# Nanobody variants against an SRPBCC family protein

The target was an SRPBCC family protein from the Bacteroidota/Chlorobiota group: MKLSFIINKPANIIFDYLTDMQKFVSVHPVITKINPIENNTYLVYETLKIGFIPISFTYPVTVESNRVEKTITIRATVMRLTNIEMNFIIKEDKAFCIVEETIHFQSPLPLQSIMESIFKKQHRLLFNNIELLP

The starting nanobody, numbered sequentially along its chain: QVQLQESGGGLVQPGGSLRLSCAASGFTINEIFMSWVRQAPGEGREWVSSISRRLGTTYYADSVKGRFTIARDNVKNTLYLLMDSLKSDDTAVYYCARGQGVKIEYVESWGQGTQVTVSS

Modelled complex:
Amino acid sequence: MKLSFIINKPANIIFDYLTDMQKFVSVHPVITKINPIENNTYLVYETLKIGFIPISFTYPVTVESNRVEKTITIRATVMRLTNIEMNFIIKEDKAFCIVEETIHFQSPLPLQSIMESIFKKQHRLLFNNIELLP
Amino acid sequence: QVQLQESGGGLVQPGGSLRLSCAASGFTINEIFMSWVRQAPGEGREWVSSISRRLGTTYYADSVKGRFTIARDNVKNTLYLLMDSLKSDDTAVYYCARGQGVKIEYVESWGQGTQVTVSS
């Protein structure tokens, strides 16, 4: 799946909010807590609402980044079944940035379209919350 | 069960001040985005201010920046809006909201609202 966002913020601000976990959790719509495990590995706590029912779960995430190239790779294993790889590149264009994202899902379960819908919504909100930072 | 209860509205003269409160139950307010949203007579809902989870980054609409202050008390599980230098244009019902960010369309729960009237 590919996503693209136009963000009226400096590239370094967007990069910091995608790579600093305290900043990331402060702007993420459904991730409520992130604890470091080791080096670039974190335990992520997420609460989703399906209808009126909140579902909370935790999963490990690795974060790799390059500030010079403005690239971030986030890998997650959710419920020990679904592997997710997210690749971000931040491109500067005069007065704004374009954030391009590629998301790969690998799961034995037929959940890809549901997961794509969830990630589209979450990441649109995420980048809106970043764009509105003071 | 999520509940939001606003209080502290009333009638005030231009240039006056008010403090709105929102008592929250069923969740912990520092783990979600909390917002104030207002609705003037005959108008749609207008986002006023938000405070982010955990770090507590504060966001303000341009119309209220420098005059209003959003704050939260994690011990009392209560959100506040401190309103100074009130104008007639600030007359509205003020709603406490929780959600996934600073946009009204992503609000998950609303309070009942409290009326603020600024009149000479």

All structures and binding effects described here came from computation, and none was measured.

## Variant 1

The binder received serine in place of Phe33 in CDR1 and tyrosine in place of Thr58 in CDR2. Phe33 had rested against the target's Ser26, Val27 and Asn129, while Thr58 only grazed its Pro134. The pair seemed to hurt predicted binding severely relative to the starting design.

No reliable bound structure emerged. Losing the phenyl ring may have left a cavity, but the two effects could not be separated, and neither replacement was kept.

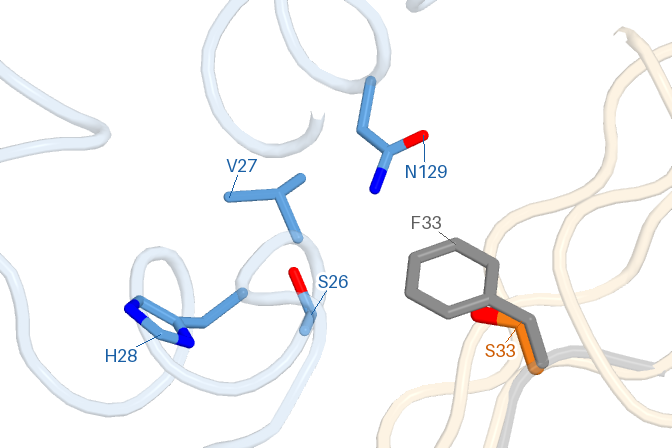
Serine (orange) in place of Phe33 (gray), overlaid on the earlier pose, with target Ser26, Val27, His28 and Asn129 in blue. Here and below, any dashes link polar atoms that lie close in one sampled model; the text follows the consensus of the predictions, so the two can differ.

## Variant 2

Valine went in place of Tyr106 in CDR3, whose ring had lain against the target's Lys121 and Leu125. The binder was now predicted to engage the target far less readily.

Its placement became uncertain. Those target residues sat a helical turn apart, and a short, branched valine probably could not reach across them.

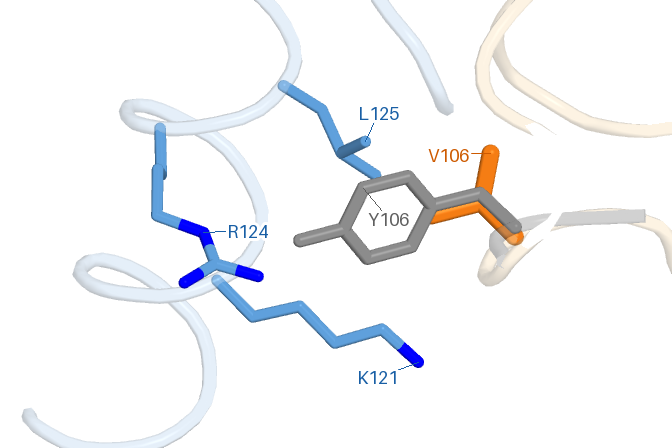
Valine in place of Tyr106, overlaid on the earlier pose beside target Lys121, Arg124 and Leu125.

## Variant 3

This variant had phenylalanine in place of Gly101, a CDR3 residue that just brushed the target's Asn129. After the replacement, computed affinity showed a large loss relative to the starting design.

The complex could not be modelled with confidence. The flanking binder residues both hydrogen-bonded to target Asn129 through their backbones, so the loop may have needed glycine's small size or conformational freedom.

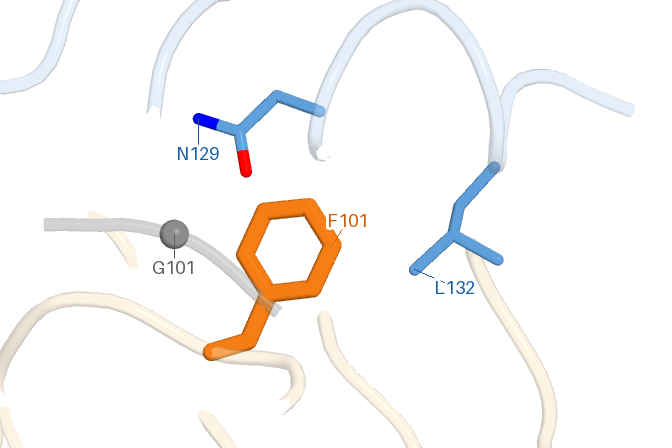
Phenylalanine in place of Gly101, with target Asn129 and Leu132.

## Variant 4

The binder took threonine in place of Tyr59 and asparagine in place of Tyr106. Tyr59, in CDR2, had hydrogen-bonded to the backbone of target Asn129 and covered Leu132, Leu133 and Pro134; Tyr106 had met target Lys121 and Leu125. With both in place, the modelled binder appeared to fall far short of the starting design.

No dependable pose was found. Smaller polar side chains would presumably give up nonpolar contact at both sites, though the cost of each was unresolved.

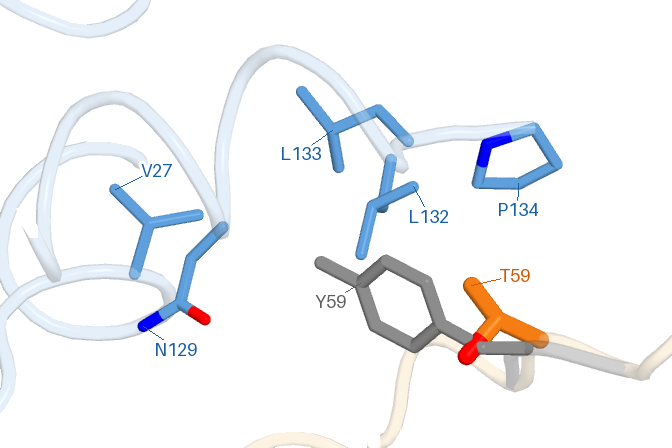
Threonine in place of Tyr59, overlaid on the earlier pose near target Val27, Asn129, Leu132, Leu133 and Pro134.

## Variant 5

Leucine went in place of Ser52 in CDR2, and isoleucine in place of Val102 in CDR3. Ser52 had touched target Ser26, while Val102 leaned on target Leu132 and bonded through its backbone to Asn129. It would seem that the pair left predicted affinity much lower.

The binding geometry was too uncertain to read. Both replacements added bulk, so crowding at either site was plausible.

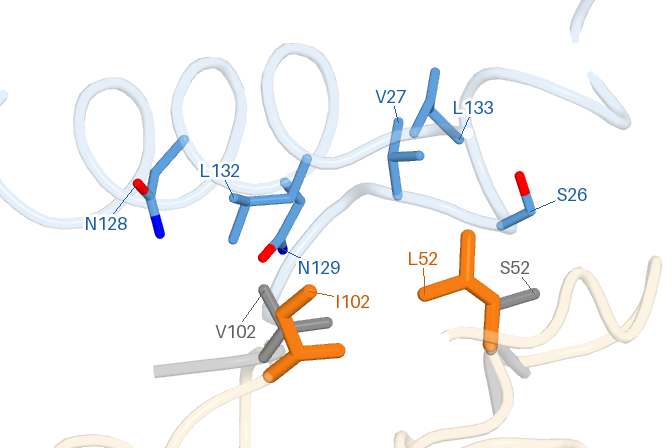
Leucine in place of Ser52 and isoleucine in place of Val102, with target Ser26, Val27, Asn128, Asn129, Leu132 and Leu133.

## Variant 6

The binder carried tryptophan in place of Arg53 and phenylalanine in place of Tyr106. From CDR2, Arg53 had hydrogen-bonded to the target backbone at Val25, His28, Pro29 and Ile31 and touched Val25, Ser26 and Thr32. Tyr106 had lain on target Lys121 and Leu125. Together the replacements seemed to damage predicted binding badly.

No convincing complex resulted. Arginine can donate hydrogen bonds to a cluster of backbone carbonyls as tryptophan cannot, a plausible explanation, although the lost tyrosine hydroxyl could also have mattered.

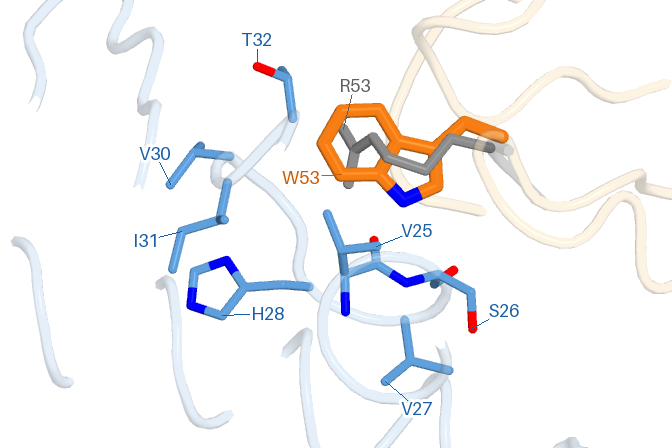
Tryptophan in place of Arg53, overlaid on the earlier pose among target residues including Val25, His28, Ile31 and Thr32.

## Variant 7

Leucine went in place of Gln100 in CDR3, which had contacted target Pro29 and bonded through its backbone to target Asn129. The binder was now expected to bind much less readily than the starting design.

It could not be placed reliably. Leucine retained the same backbone groups, so its branching or its lack of a polar amide was the likelier problem.

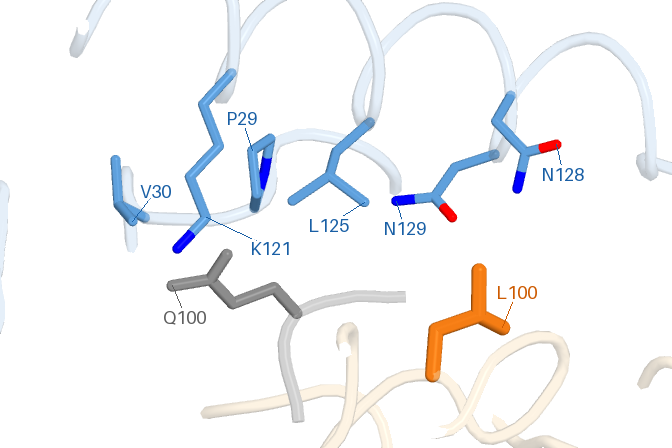
Leucine in place of Gln100, overlaid on the earlier pose near target residues including Pro29, Val30, Leu125 and Asn129.

## Variant 8

This variant had glutamine in place of Thr57, a CDR2 residue that had rested on target Pro134. After the replacement, the binder showed a gain in predicted affinity and became the best design so far.

Gln57 hydrogen-bonded to target Tyr17 and Ser26 and lay against Leu133. Its longer side chain apparently reached polar partners that threonine could not. This seemed to outweigh the fading of contacts between binder Ser52 and target Ser26, and between binder Arg54 and target Val25.

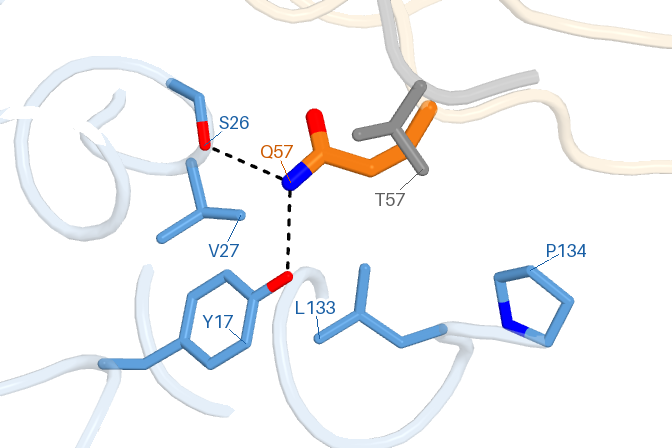
Glutamine in place of Thr57, with target Tyr17, Ser26, Val27, Leu133 and Pro134.

## Variant 9

The binder received leucine in place of Phe33, whose ring had contacted target Ser26, Val27 and Asn129. With leucine there, it was predicted to underperform the best design so far by a wide margin.

No trustworthy pose remained. Hydrophobicity alone appeared insufficient here, suggesting that the ring's size or flat shape mattered.

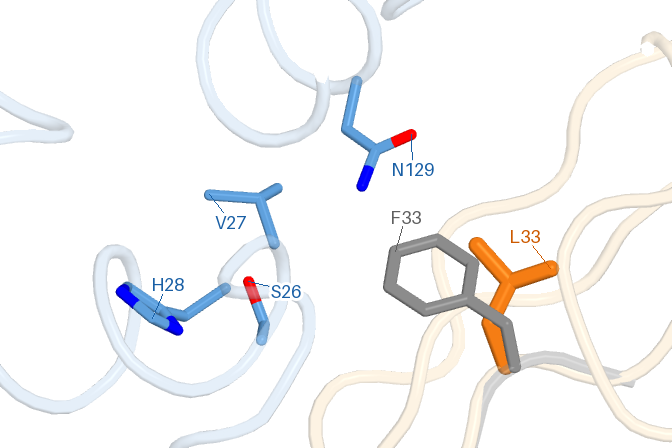
Leucine in place of Phe33, overlaid on the earlier pose beside target Ser26, Val27, His28 and Asn129.

## Variant 10

The binder took threonine in place of Ser52 and glycine in place of Lys103 in CDR3. By then these residues only skimmed target Ser26 and Asn128, respectively. The pair seemed to help predicted binding, and both were carried forward.

Thr52 settled against target Ser26, while Gly103 made no persistent contact. The extra methyl group may have filled a small gap, or glycine may have relaxed CDR3; neither was tested alone.

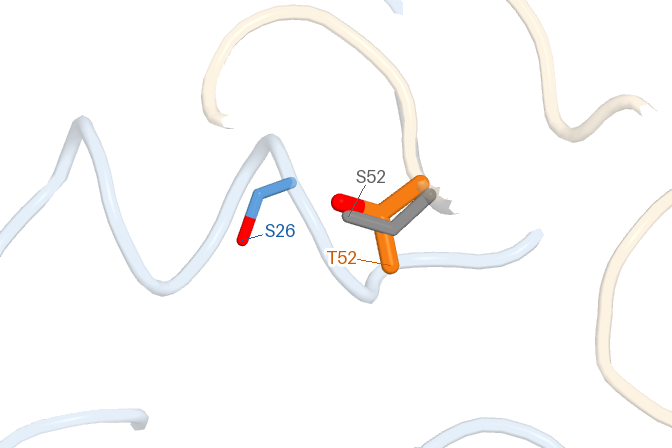
Threonine in place of Ser52, with target Ser26.

## Variant 11

Arginine went in place of the binder's Tyr106, which still spanned target Lys121 and Leu125. The binder was now predicted to bind less readily than the best design so far.

Arg106 kept the contact with target Leu125 but lost Lys121. Its long chain probably stood in for part of the ring, while its positive charge would have been a poor neighbour for lysine.

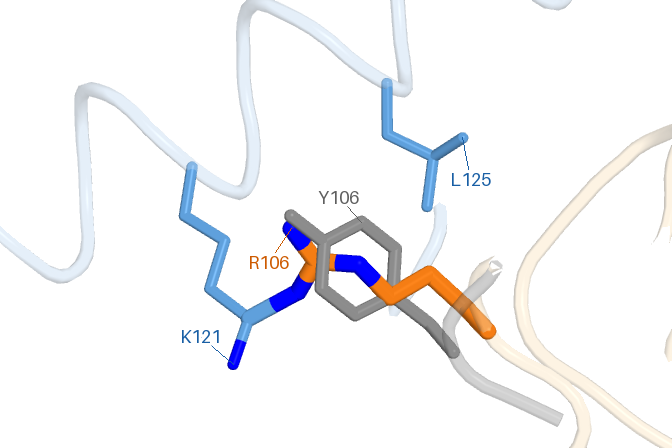
Arginine in place of Tyr106, with target Lys121 and Leu125.

## Variant 12

This variant had serine in place of Ile32, a CDR1 residue without lasting target contact. It would seem that the replacement left computed affinity higher, and it was kept.

Ser32 made no lasting contact either, but the interface shifted. Target Arg124 gained a salt bridge with binder Glu105 and a hydrogen bond with binder Tyr106. Meanwhile, binder Phe33 drew away from target Ser26 and Val27, and binder Arg53 lost its bond to target Pro29. The loops may have reseated, though the contacts did not directly explain the gain.

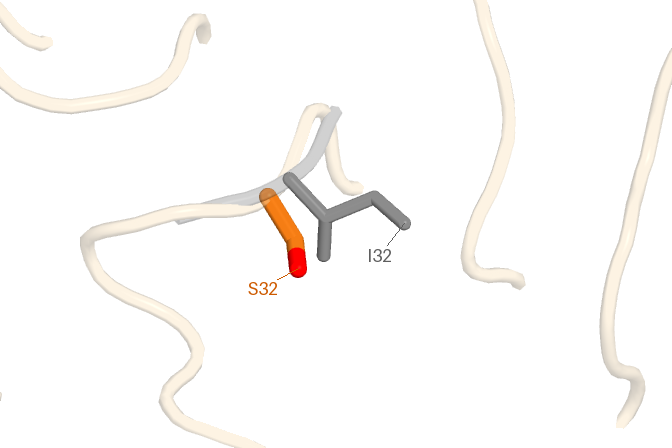
Serine in place of Ile32, with no target residue near enough to draw.

## Variant 13

Tyrosine went in place of Arg54 in CDR2, which at this stage hydrogen-bonded to the backbone of target Thr32. After the replacement, modelled affinity rose above that of the best design so far, and the tyrosine was retained.

Tyr54 preserved that bond and also lay against target Val25 and Thr32. The neighbouring Arg53 lost its packing against target Val25, but regained its bond to target Pro29 and formed a backbone-to-backbone bond with target Ser26. The ring probably covered this partly nonpolar patch better than a flexible, charged chain.

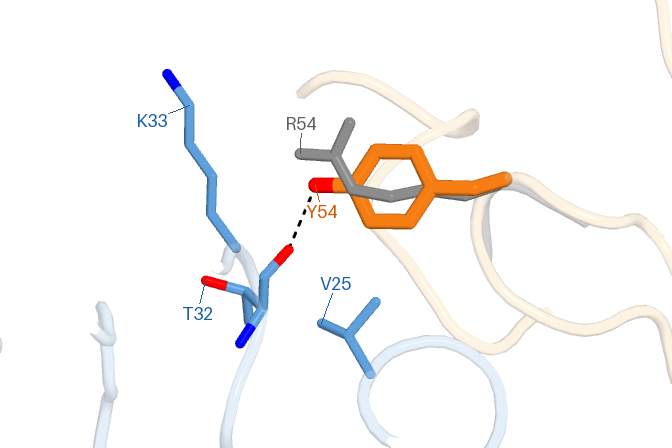
Tyrosine in place of Arg54, with target Val25, Thr32 and Lys33.

## Variant 14

The binder carried phenylalanine in place of Leu55 in CDR2, which had nestled against Lys23 and Ser26 on a target helix. With this in place, it appeared to trail the best design so far in predicted binding.

Phe55 touched target Gln22 and Lys23 but no longer Ser26. The larger, rigid ring seemingly fitted that helical surface less well.

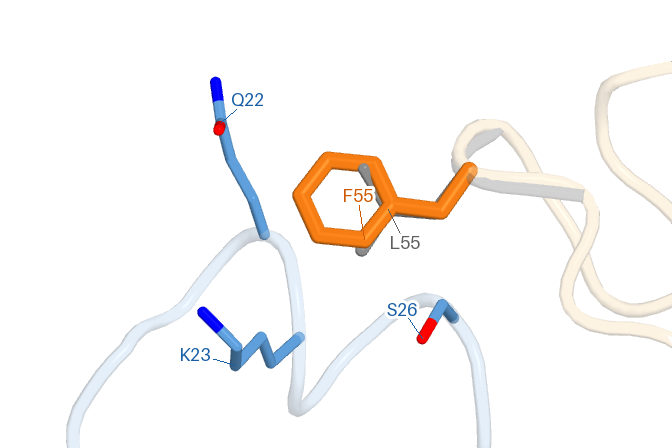
Phenylalanine in place of Leu55, with target Gln22, Lys23 and Ser26.

## Variant 15

Histidine went in place of the binder's Phe33, whose remaining steady contact was target Asn129. It would seem that this left predicted affinity far below that of the best design so far.

His33 instead touched target Val27 and hydrogen-bonded to the backbone of His28. Binder Thr52 lost target Ser26, and binder Arg53 lost its bonds to target Ser26 and Pro29 while recovering packing against Val25. The smaller, polar ring may have drawn the binder into a position that suited CDR2 poorly.

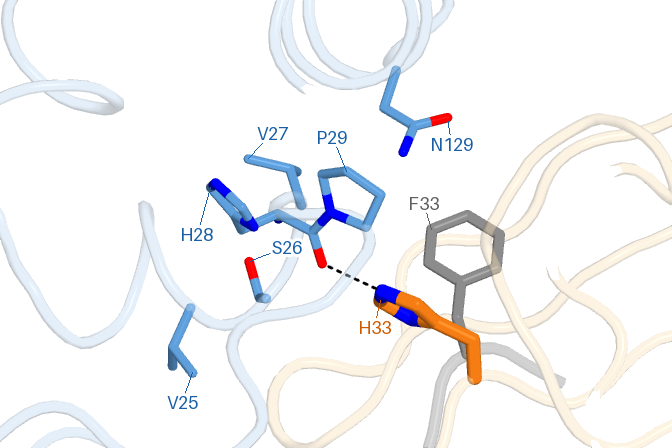
Histidine in place of Phe33, with target Val25 through Pro29 and Asn129.

## Variant 16

This variant had aspartate in place of Glu105, the CDR3 residue salt-bridged to target Arg124. The replacement seemed to matter little for predicted binding and was not adopted.

The shorter Asp105 held no stable target contact. The bridge therefore probably contributed little, as is common for solvent-exposed ion pairs.

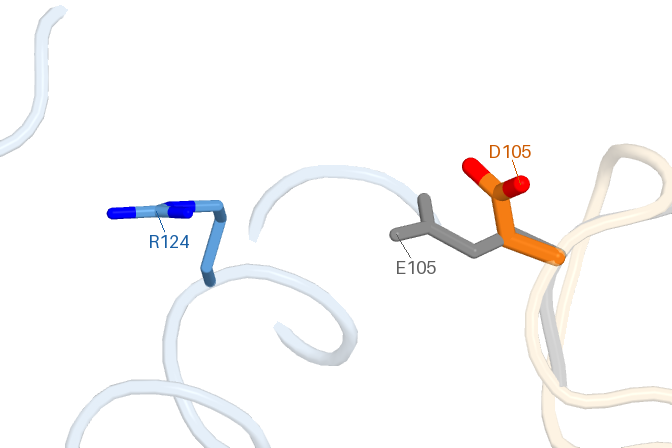
Aspartate in place of Glu105, with target Arg124.

## What the predictions favored

Variant 13 was the best design overall, combining Ser32, Thr52, Tyr54, Gln57 and Gly103. Its interface was modelled with confidence, and its predicted binding was far better than the starting design's.

Its sequence: QVQLQESGGGLVQPGGSLRLSCAASGFTINESFMSWVRQAPGEGREWVSSITRYLGQTYYADSVKGRFTIARDNVKNTLYLLMDSLKSDDTAVYYCARGQGVGIEYVESWGQGTQVTVSS

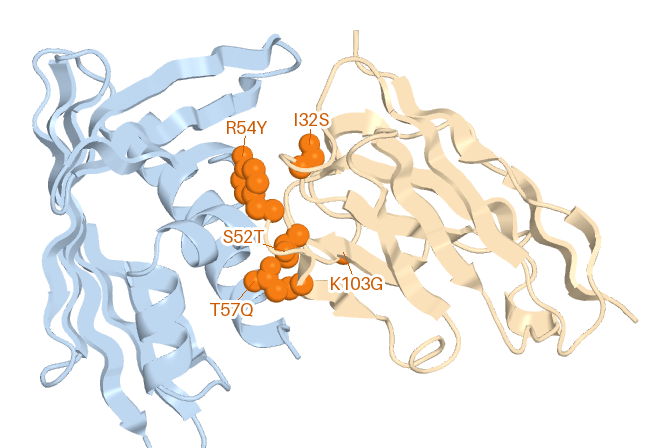
The final complex, with the target pale blue, the binder pale orange and side chains differing from the start as orange spheres.

In CDR2, the predictions favored arginine at 53 to bond to the target backbone between Val25 and Ile31, tyrosine at 54 over target Val25 and Thr32, and leucine at 55 against the helix. They also favored glutamine at 57, reaching target Tyr17 and Ser26. A small residue at binder position 52 and tyrosine at 59, beside target Leu132 and Leu133, looked suitable, though both positions were changed only in pairs.

Elsewhere in the binder, they favored phenylalanine at 33, glutamine at 100 and glycine at 101, with the CDR3 backbone at 100 and 102 bonding to target Asn129, and tyrosine at 106 across target Lys121 and Leu125. Serine was preferred to isoleucine at binder position 32, and either acidic residue served at 105. The predictions argued against smaller or polar side chains at 33, short or positively charged ones at 106, leucine at 100, and a bulky ring at 55 or 101.